Reshaping a minibinder for a Nocardioides DUF7264 protein

A tryptophan on a strand near the end of the chain is the landmark of this site on the DUF7264 domain-containing protein from Nocardioides. A 68-residue minibinder lies across it and pairs with another target strand. Structures and outcomes alike are computed, so every verdict is a prediction untested at the bench.

Target: MSCSFSMGIDPEYVDLNLTTGADFTCTGELDQDFPAGSTLSLVFTTESPTSWAATITGPEAVWQVDKAAADTVPDGTGVRLVYVNGSTDQVWAAGKVRRHG

Starting binder: QRERTVTKIRRLRFRSEGETLELWPLFDEDDALVAIVARARDERTGTTSYGVRYFDDDNDIVAAAAFR

Predicted starting complex, target first:
């Protein structure tokens, strides 16, 4: 399973693809090691806020989310990719969930 | 009145079936985010799309653009 981002006329949006009935797995690769203390999370705009933190190893950020949890995120849910390190708190991508299946 | 110069660029790449997305956060000397460049390649057509978001010192978006 992988994720993709779509750029439309409105560049504020980058969609996250989720497939019903499948675990969510995604790897992002930075062009250097992530600095110590870094976190990278997918943060969903839900009534009970949900976030999925990547496991960071060197330059790789890996998500492995069980399908029982991933299937709870509805199509069209707002999502942000949030980088945090110390006092740094930055949104690197924002968009909506595009659910398949 | 601080002049904002990009001094650092990073690239975060995600590969997926049918599309590759790269995010390029651009930083000033204080590691504050100046812009995010997003590049999406549609593997079926070979078409590349770009999106850019610009930020002020408070991490608020001040401009955005898209092009092919």
């Amino acid at each position: 399973m992988s994720c993709s981002f779509s750029m439309g006329i409105d560049p504020e949006y980058v969609d996250l693809n989720l497939t019903t009935g499948a675990d969510f797995t995604c790897t992002g690769e930075l062009d250097q090691d992530f600095p110590a203390g870094s976190t990278l999370s997918l943060v969903f705009t839900t009534e009970s806020p949900t976030s999925w933190a990547a496991t960071i190893t060197g330059p790789e950020a890996v998500w492995q989310v069980d399908k029982a949890a991933a299937d709870t995120v509805p199509d069209g849910t707002g999502v942000r990719l949030v980088y945090v390190n110390g006092s740094t708190d930055q949104v690197w991508a924002a968009g909506k969930v595009r659910r398949h299946g | 009145q601080r002049e904002r110069t990009v001094t650092k660029i990073r690239r975060l790449r995600f590969r997926s079936e049918g599309e590759t997305l790269e995010l390029w956060p651009l930083f000033d000397e204080d590691d504050a985010l100046v812009a995010i460049v997003a590049r999406a390649r549609d593997e079926r057509t070979g078409t590349t799309s770009y999106g850019v978001r610009y930020f002020d010192d408070d991490n608020d978006i001040v401009a955005a653009a898209a092009f092919r």

All changes are in the binder, and target residues are marked as such. Each mutant is built from and compared with the template, the best design so far.

Problem: Strand residue Glu19 grazes target Phe5 and Ser6, and Phe55 grazes target Val91. Which is predicted to bind more tightly, Glu19Tyr + Phe55Trp or the template?

Solution: Neither; they look equivalent. Tyr19 rests on target Ser6 and hydrogen-bonds to the target Met7 backbone, while Trp55 covers target Gln90 and Val91. Ser16, Arg53 and Asn59 lose hydrogen bonds, perhaps cancelling those gains.

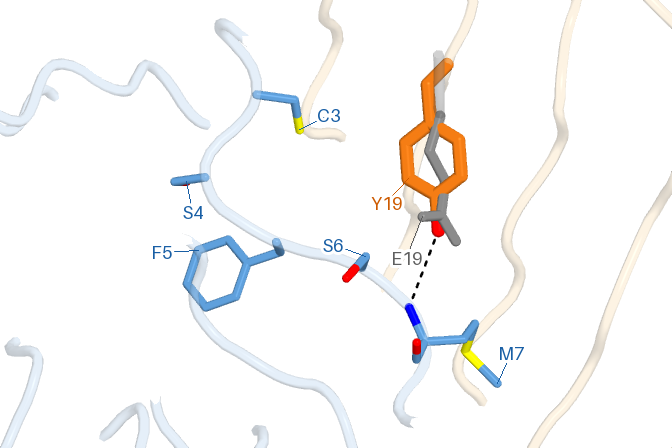
Glu19Tyr beside target Phe5, Ser6 and Met7, with the old side chain gray, the new one orange and target residues blue. Each close-up shows one of several predicted models, with close polar atoms joined by dashes; the text goes by what most predictions agree on, which may be fewer bonds.

Problem: In the first strand, Arg11 pairs with target Asp31, and Phe14 nestles among target Phe5, Cys26, Thr27, Gly28, Trp63 and Leu81. The backbone of binder Asp31, in a loop, bonds to target Gln90. Does Arg11Met + Phe14Leu + Asp31Pro do anything to predicted binding?

Solution: Yes, it weakens it greatly, leaving no reliable placement. Leucine may underfill the pocket, and proline cannot donate a backbone hydrogen bond, but the causes cannot be separated.

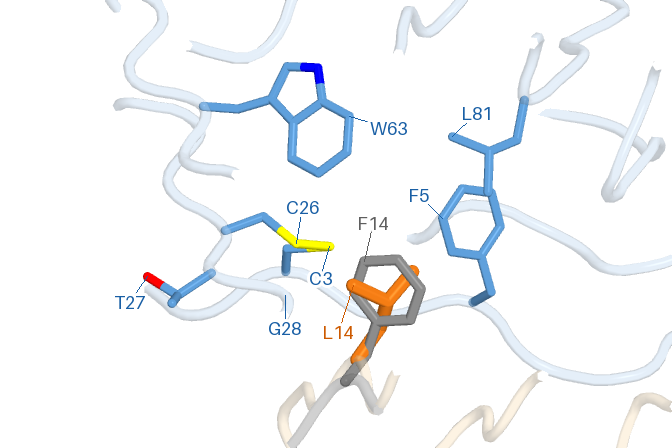
Phe14Leu among target Phe5, Cys26, Trp63 and Leu81.

Problem: Glu3 and Asp42 have no lasting target contact, and Glu19 only brushes target Phe5 and Ser6. Assume Glu3Phe + Glu19Arg + Asp42Asn is introduced. Is binding predicted to drop?

Solution: No, it is predicted to stay level. None of the new side chains engages the target, which probably explains the indifference. Arg53 loses its hydrogen bond to the target Trp92 backbone without evident cost.

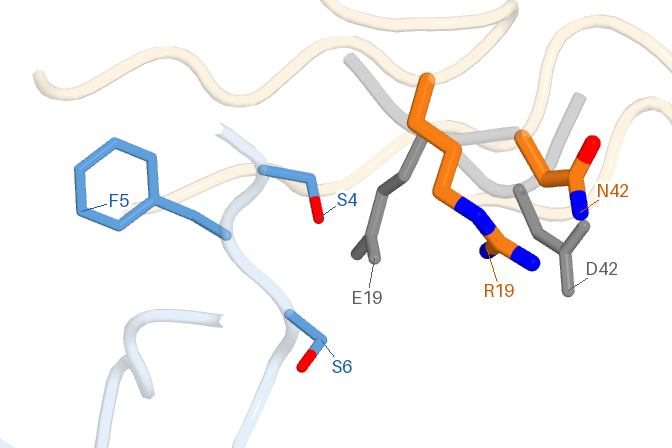
Glu19Arg and Asp42Asn, with target Ser4, Phe5 and Ser6.

Problem: Glu19 skims target Phe5 and Ser6, and Gly51, in the fourth strand, skims target Met7 and Pro11. Does Glu19Asp + Gly51Arg compromise predicted binding?

Solution: Yes, severely. Arg51 forms a salt bridge with target Glu12, but Asp19 makes no stable contact, and Ser16 and binder Asp31 lose hydrogen bonds. A long side chain in glycine's place may disturb the fit of the sheet.

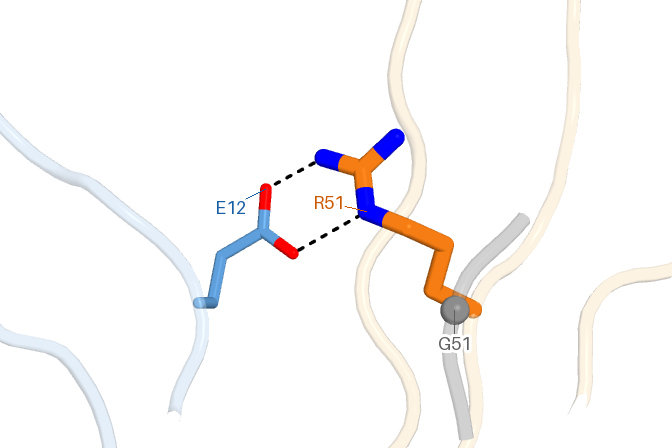
Gly51Arg and target Glu12, with the old binder laid onto the new pose.

Problem: Arg11 pairs with target Asp31. In the third strand, Ile36 leans on target Trp92 and Ala40 on target Met7. Comment on whether Arg11Gln + Ile36Ala + Ala40Arg favours or disfavours predicted binding.

Solution: It strongly disfavours it. Gln11 keeps the backbone pairing, but Ala36 scarcely reaches target Trp92, Arg40 lies against target Ser6 instead, and Phe14 loses target Trp63. Poorer nonpolar packing is a plausible cause.

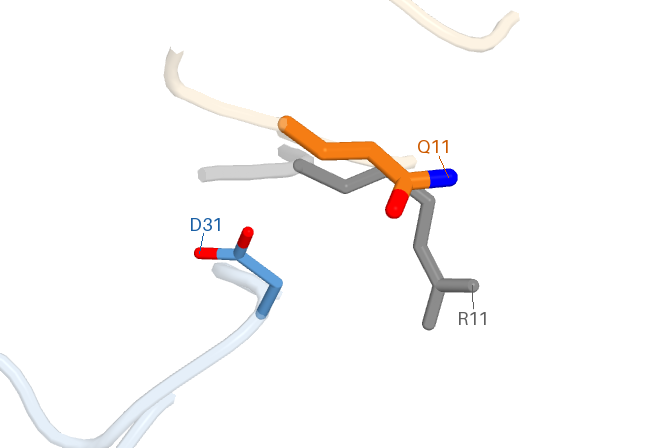
Arg11Gln beside target Asp31.

Problem: Arg10, in the first strand, touches and hydrogen-bonds to target Gln32, while loop residue Asp57 has no regular partner. Compare Arg10Leu + Asp57Glu with the template: which is expected to bind more tightly?

Solution: The mutant, which becomes the template. Leu10 gives up the hydrogen bond but fits against target Leu30, Gln32 and Trp92, a largely greasy corner that should suit leucine. Glu57 stays clear of the target, making Leu10 the likelier contributor, though it is not tested alone.

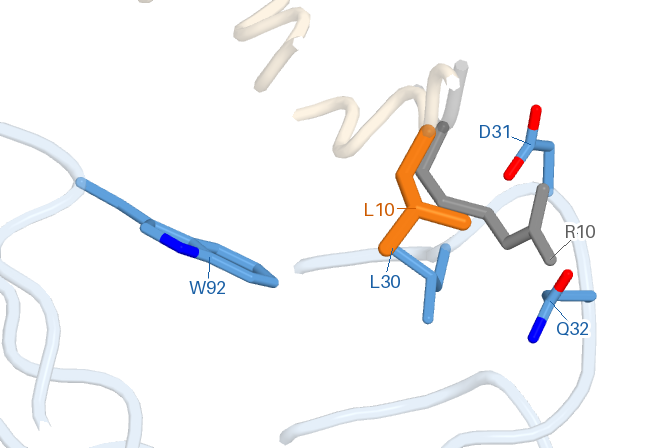
Arg10Leu with target Leu30, Gln32 and Trp92.

Problem: Phe27, in the second strand, lightly touches target Gln90 and Trp92. Ile36 rests on target Trp92, and Ala66 on target Pro11. Does Phe27Tyr + Ile36Lys + Ala66Gly affect predicted binding at all?

Solution: Yes, it weakens it. Tyr27 hydrogen-bonds to target Gln90 and Trp92, and Lys36 to the target Val91 backbone, while Gly66 keeps little contact. Binder Asp31 and Arg53 lose hydrogen bonds, and the new ones may not repay the cost of putting a charge against tryptophan.

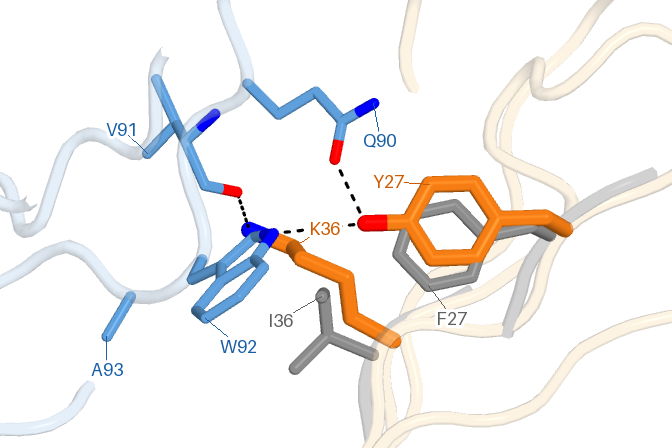
Ile36Lys and Phe27Tyr near target Gln90, Val91 and Trp92.

Problem: Arg13 pairs backbone to backbone with target Glu29, Phe14 occupies its pocket, and Tyr50 grazes target Met7. With Arg13Gln + Phe14Tyr + Tyr50Ser, is binding predicted to drop?

Solution: Yes, steeply, and the binder docks differently. Tyr14 now lies on target Leu16, while Gln13 and Ser50 have no settled contacts. The nonpolar pocket may have no room or partner for a hydroxyl, although the other changes could contribute.

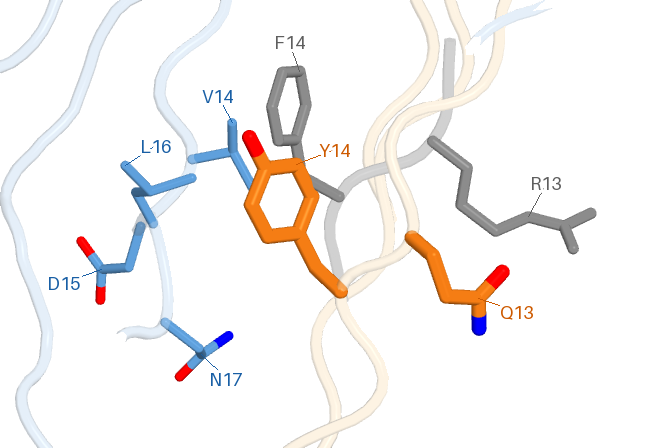
Phe14Tyr and Arg13Gln near target Leu16, with the old binder laid onto the new pose.

Problem: Ala40 touches target Met7, Ala66 touches target Pro11, and Arg53, in the fourth strand, bonds to the target Trp92 backbone. Does Ala40Asp + Arg53Pro + Ala66Ser compromise predicted binding?

Solution: Yes, it does. Asp40 bonds to the target Met7 backbone, Pro53 meets target Tyr13, and Ser66 loses contact. Proline may distort the strand, and aspartate may be costly beside methionine. A new salt bridge from Asp60 to target Arg80 does not make up the difference.

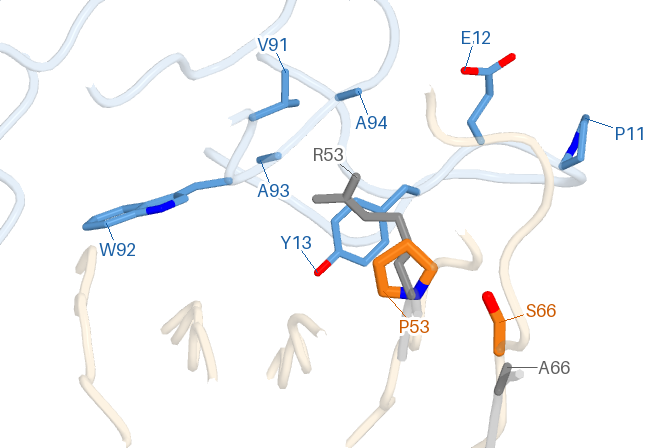
Arg53Pro and Ala66Ser, with target Pro11, Tyr13 and Trp92.

Problem: Glu19 has only glancing contact with target Phe5 and Ser6, as does Phe27 with target Gln90 and Trp92, and Ser49 with target Met7. Does Glu19Gln + Phe27Lys + Ser49Asp favour or disfavour predicted binding?

Solution: It favours it, and all three changes enter the template. Gln19 hydrogen-bonds to target Ser4 and Lys27 to target Gln90, while Asp49 settles against target Met7. Binder Asp31 adds a bond to target Thr88. Polar partners seem to suit these margins, though no single change can take the credit.

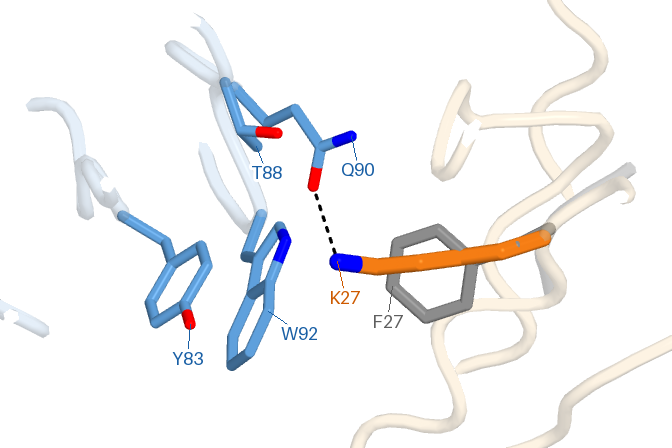
Phe27Lys with target Tyr83, Thr88, Gln90 and Trp92.

Problem: Binder Asp31 now bonds to target Thr88 and, through its backbone, target Gln90. Ala32 brushes target Gln90, and Tyr50 brushes target Met7. Which is predicted to bind more tightly, Asp31Gly + Ala32Asn + Tyr50Trp or the template?

Solution: The template. Gly31 keeps the backbone bond but has no side chain for target Thr88, and Gln19 lets go of target Ser4. Asn32 and Trp50 remain marginal. A looser, less well anchored loop may be responsible.

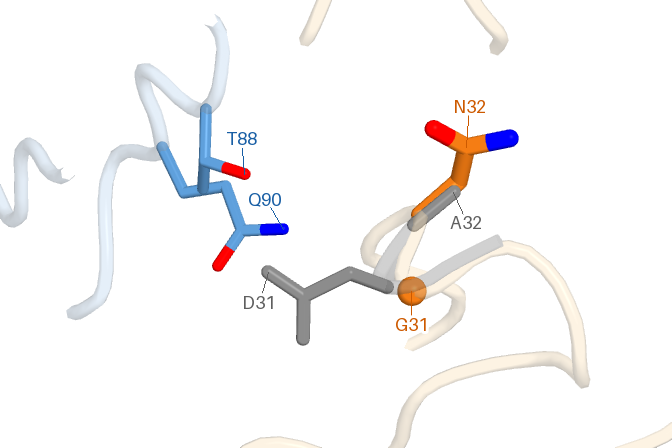
Asp31Gly and Ala32Asn near target Thr88 and Gln90.

Problem: Leu12 lies over target Gly28, Glu29, Leu30 and Trp92, Phe14 fills its pocket, and Arg53 bonds to the target Trp92 backbone. Does Leu12Val + Phe14Leu + Arg53Phe do anything to predicted binding?

Solution: Yes, it weakens it sharply, and the binder shifts. Val12 retains only target Leu30 and Trp92, Leu14 only target Trp63, and Phe53 meets target Tyr13 and Val14. The smaller side chains probably leave the centre of the interface underfilled.

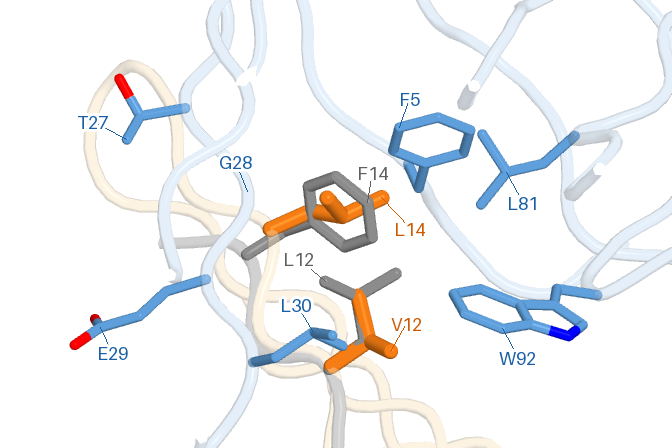
Phe14Leu and Leu12Val with target Phe5, Leu30, Leu81 and Trp92.

Problem: Leu10 touches target Gln32 and Trp92, binder Asp31 holds target Thr88 and Gln90, and Asp49 rests on target Met7. Assume Leu10Arg + Asp31Gly + Asp49Tyr is introduced. Is binding predicted to drop?

Solution: Yes, by a wide margin. Arg10 regains its bond to target Gln32 but leaves target Trp92. Gly31 and Tyr49 hardly reach the target, and Ser16, Gln19 and Lys27 lose hydrogen bonds. Several small losses probably add up.

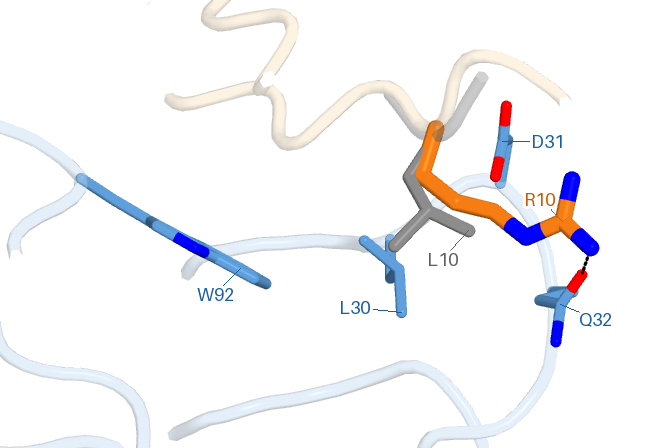
Leu10Arg with target Leu30, Gln32 and Trp92.

Problem: Tyr50 just reaches target Met7, and Val62, in the fifth strand, has no consistent contact. Does Tyr50Trp + Val62Ile compromise predicted binding?

Solution: No, it matches the template. Trp50 is equally peripheral and Ile62 finds no partner. This suggests that the earlier decline with Tyr50Trp came from the accompanying loop changes.

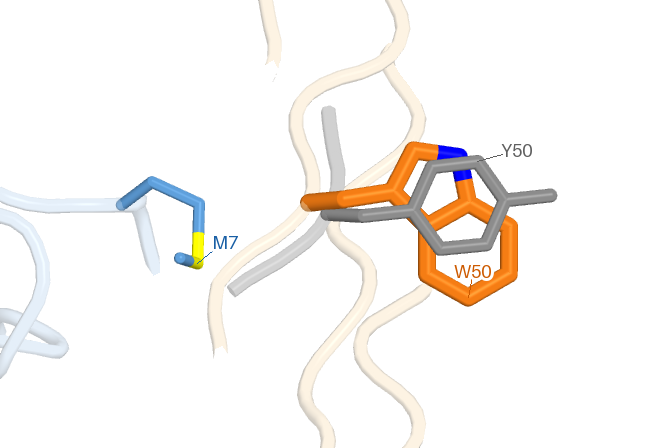
Tyr50Trp near target Met7.

Problem: Leu21, in the second strand, sits against target Phe5 and Val14. Binder Asp31 bonds to target Thr88 and Gln90, and Ala32 grazes the latter. Comment on how Leu21Phe + Asp31Pro + Ala32Glu affects predicted binding.

Solution: It heavily disfavours it, and no trustworthy complex emerges. The same happens in the earlier mutant containing Asp31Pro, which casts suspicion on proline in this loop. Crowding by Phe21 or the charge of Glu32 could also matter.

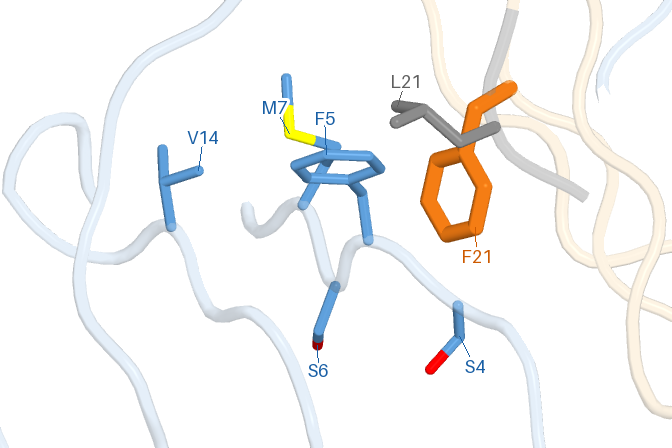
Leu21Phe near target Phe5, Met7 and Val14.

Problem: Pro25, in the second strand, lies on target Trp92, and Ala40 on target Met7. Compare Pro25Ile + Ala40Leu with the template: which is expected to bind more tightly?

Solution: Neither; they come out alike. Ile25 still covers target Trp92, and Leu40 spreads across target Phe5, Ser6 and Met7. Both preserve nonpolar contact, which probably explains the tolerance, though the extra bulk brings no clear benefit.

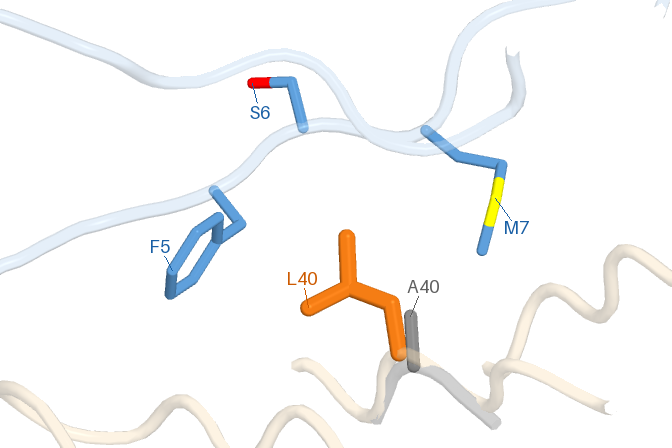
Ala40Leu against target Phe5, Ser6 and Met7.

Problem: Leu21 contacts target Phe5 and Val14, Gly51 skims target Met7, and Ala65 has no stable partner. Does Leu21Gln + Gly51Ala + Ala65Met alter predicted binding?

Solution: Not really; it is neutral. Gln21 stays against target Phe5 and bonds to its backbone, perhaps offsetting lost packing. Ala51 meets target Pro11, which Met65 only grazes. Gln19 loses its bond to target Ser4, so that bond seems dispensable.

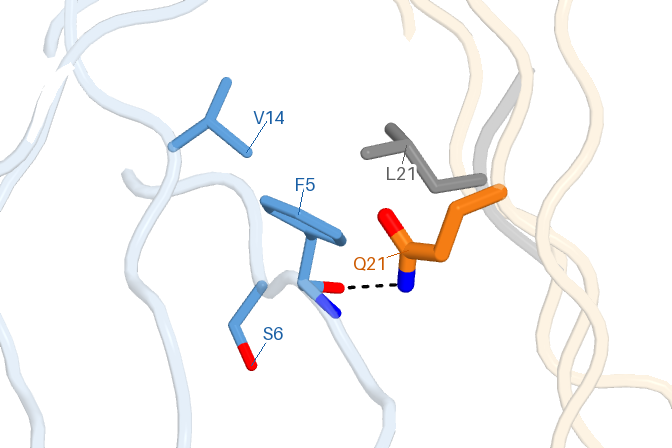
Leu21Gln with target Phe5, Ser6 and Val14.

Problem: Phe14 sits in the pocket lined by target Phe5, Trp63 and Leu81, Arg53 bonds to the target Trp92 backbone, and Ala65 stands clear. With Phe14Ala + Arg53His + Ala65Lys, is binding predicted to drop?

Solution: Yes, drastically, and the binder cannot be placed with confidence. Alanine would leave the pocket nearly empty, the likeliest cause, although it is not isolated from the other changes.

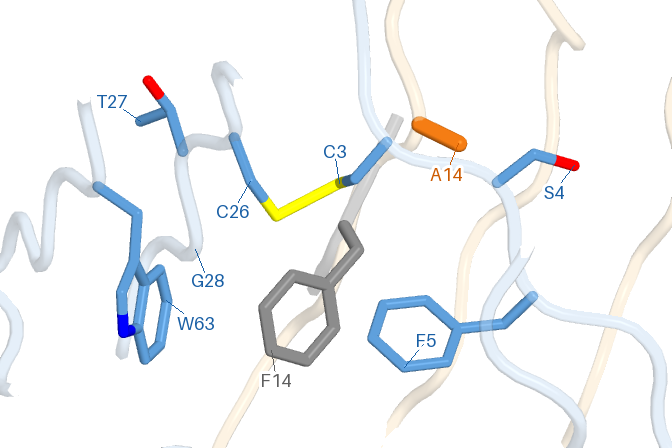
Phe14Ala with target Phe5, Cys26 and Trp63, the mutant laid onto the earlier design's pose.

The best design overall carries Arg10Leu + Glu19Gln + Phe27Lys + Ser49Asp + Asp57Glu. It is predicted to bind better than the starting binder, with a confidently modelled interface.

Final binder: QRERTVTKILRLRFRSEGQTLELWPLKDEDDALVAIVARARDERTGTTDYGVRYFDEDNDIVAAAAFR

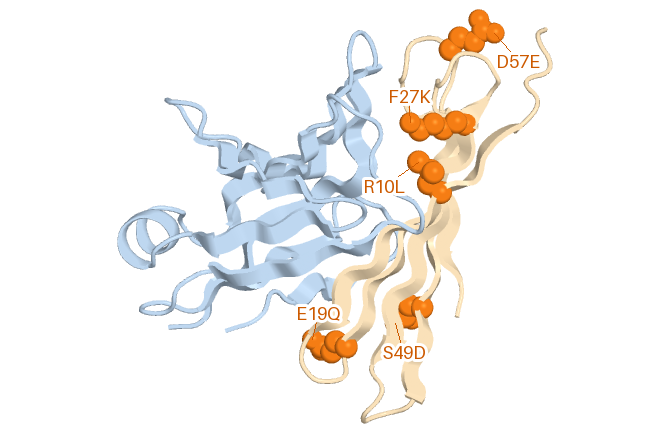
The final complex, with the target pale blue, the binder pale orange and side chains that differ from the start as orange spheres.

The predictions favour a binder whose first strand pairs with target Glu29 and Asp31 through the backbones of residues 13 and 11, and places phenylalanine at 14 among target Phe5, Trp63 and Leu81. Every mutant replacing that ring falls steeply, though each carries other changes too. Around target Trp92 they favour nonpolar side chains: leucine at 10 and 12, isoleucine at 36, and proline or isoleucine at 25.

At the margins, the favoured set is glutamine at 19, lysine at 27 and aspartate at 49, with binder Asp31 holding target Thr88 and Gln90. Position 21 accepts leucine or glutamine, 40 alanine or leucine, and 51 glycine or alanine. Arginine is the safer choice at 53.

The predictions argue against shrinking 12, 14 or 36, tyrosine at 14, glycine or proline at 31, and charges at 36, 40 or 51, with the caution that all of these are tested in combination. A new hydrogen bond or salt bridge does not by itself promise better predicted binding, and the designs that come out ahead add contacts while keeping the nonpolar centre filled.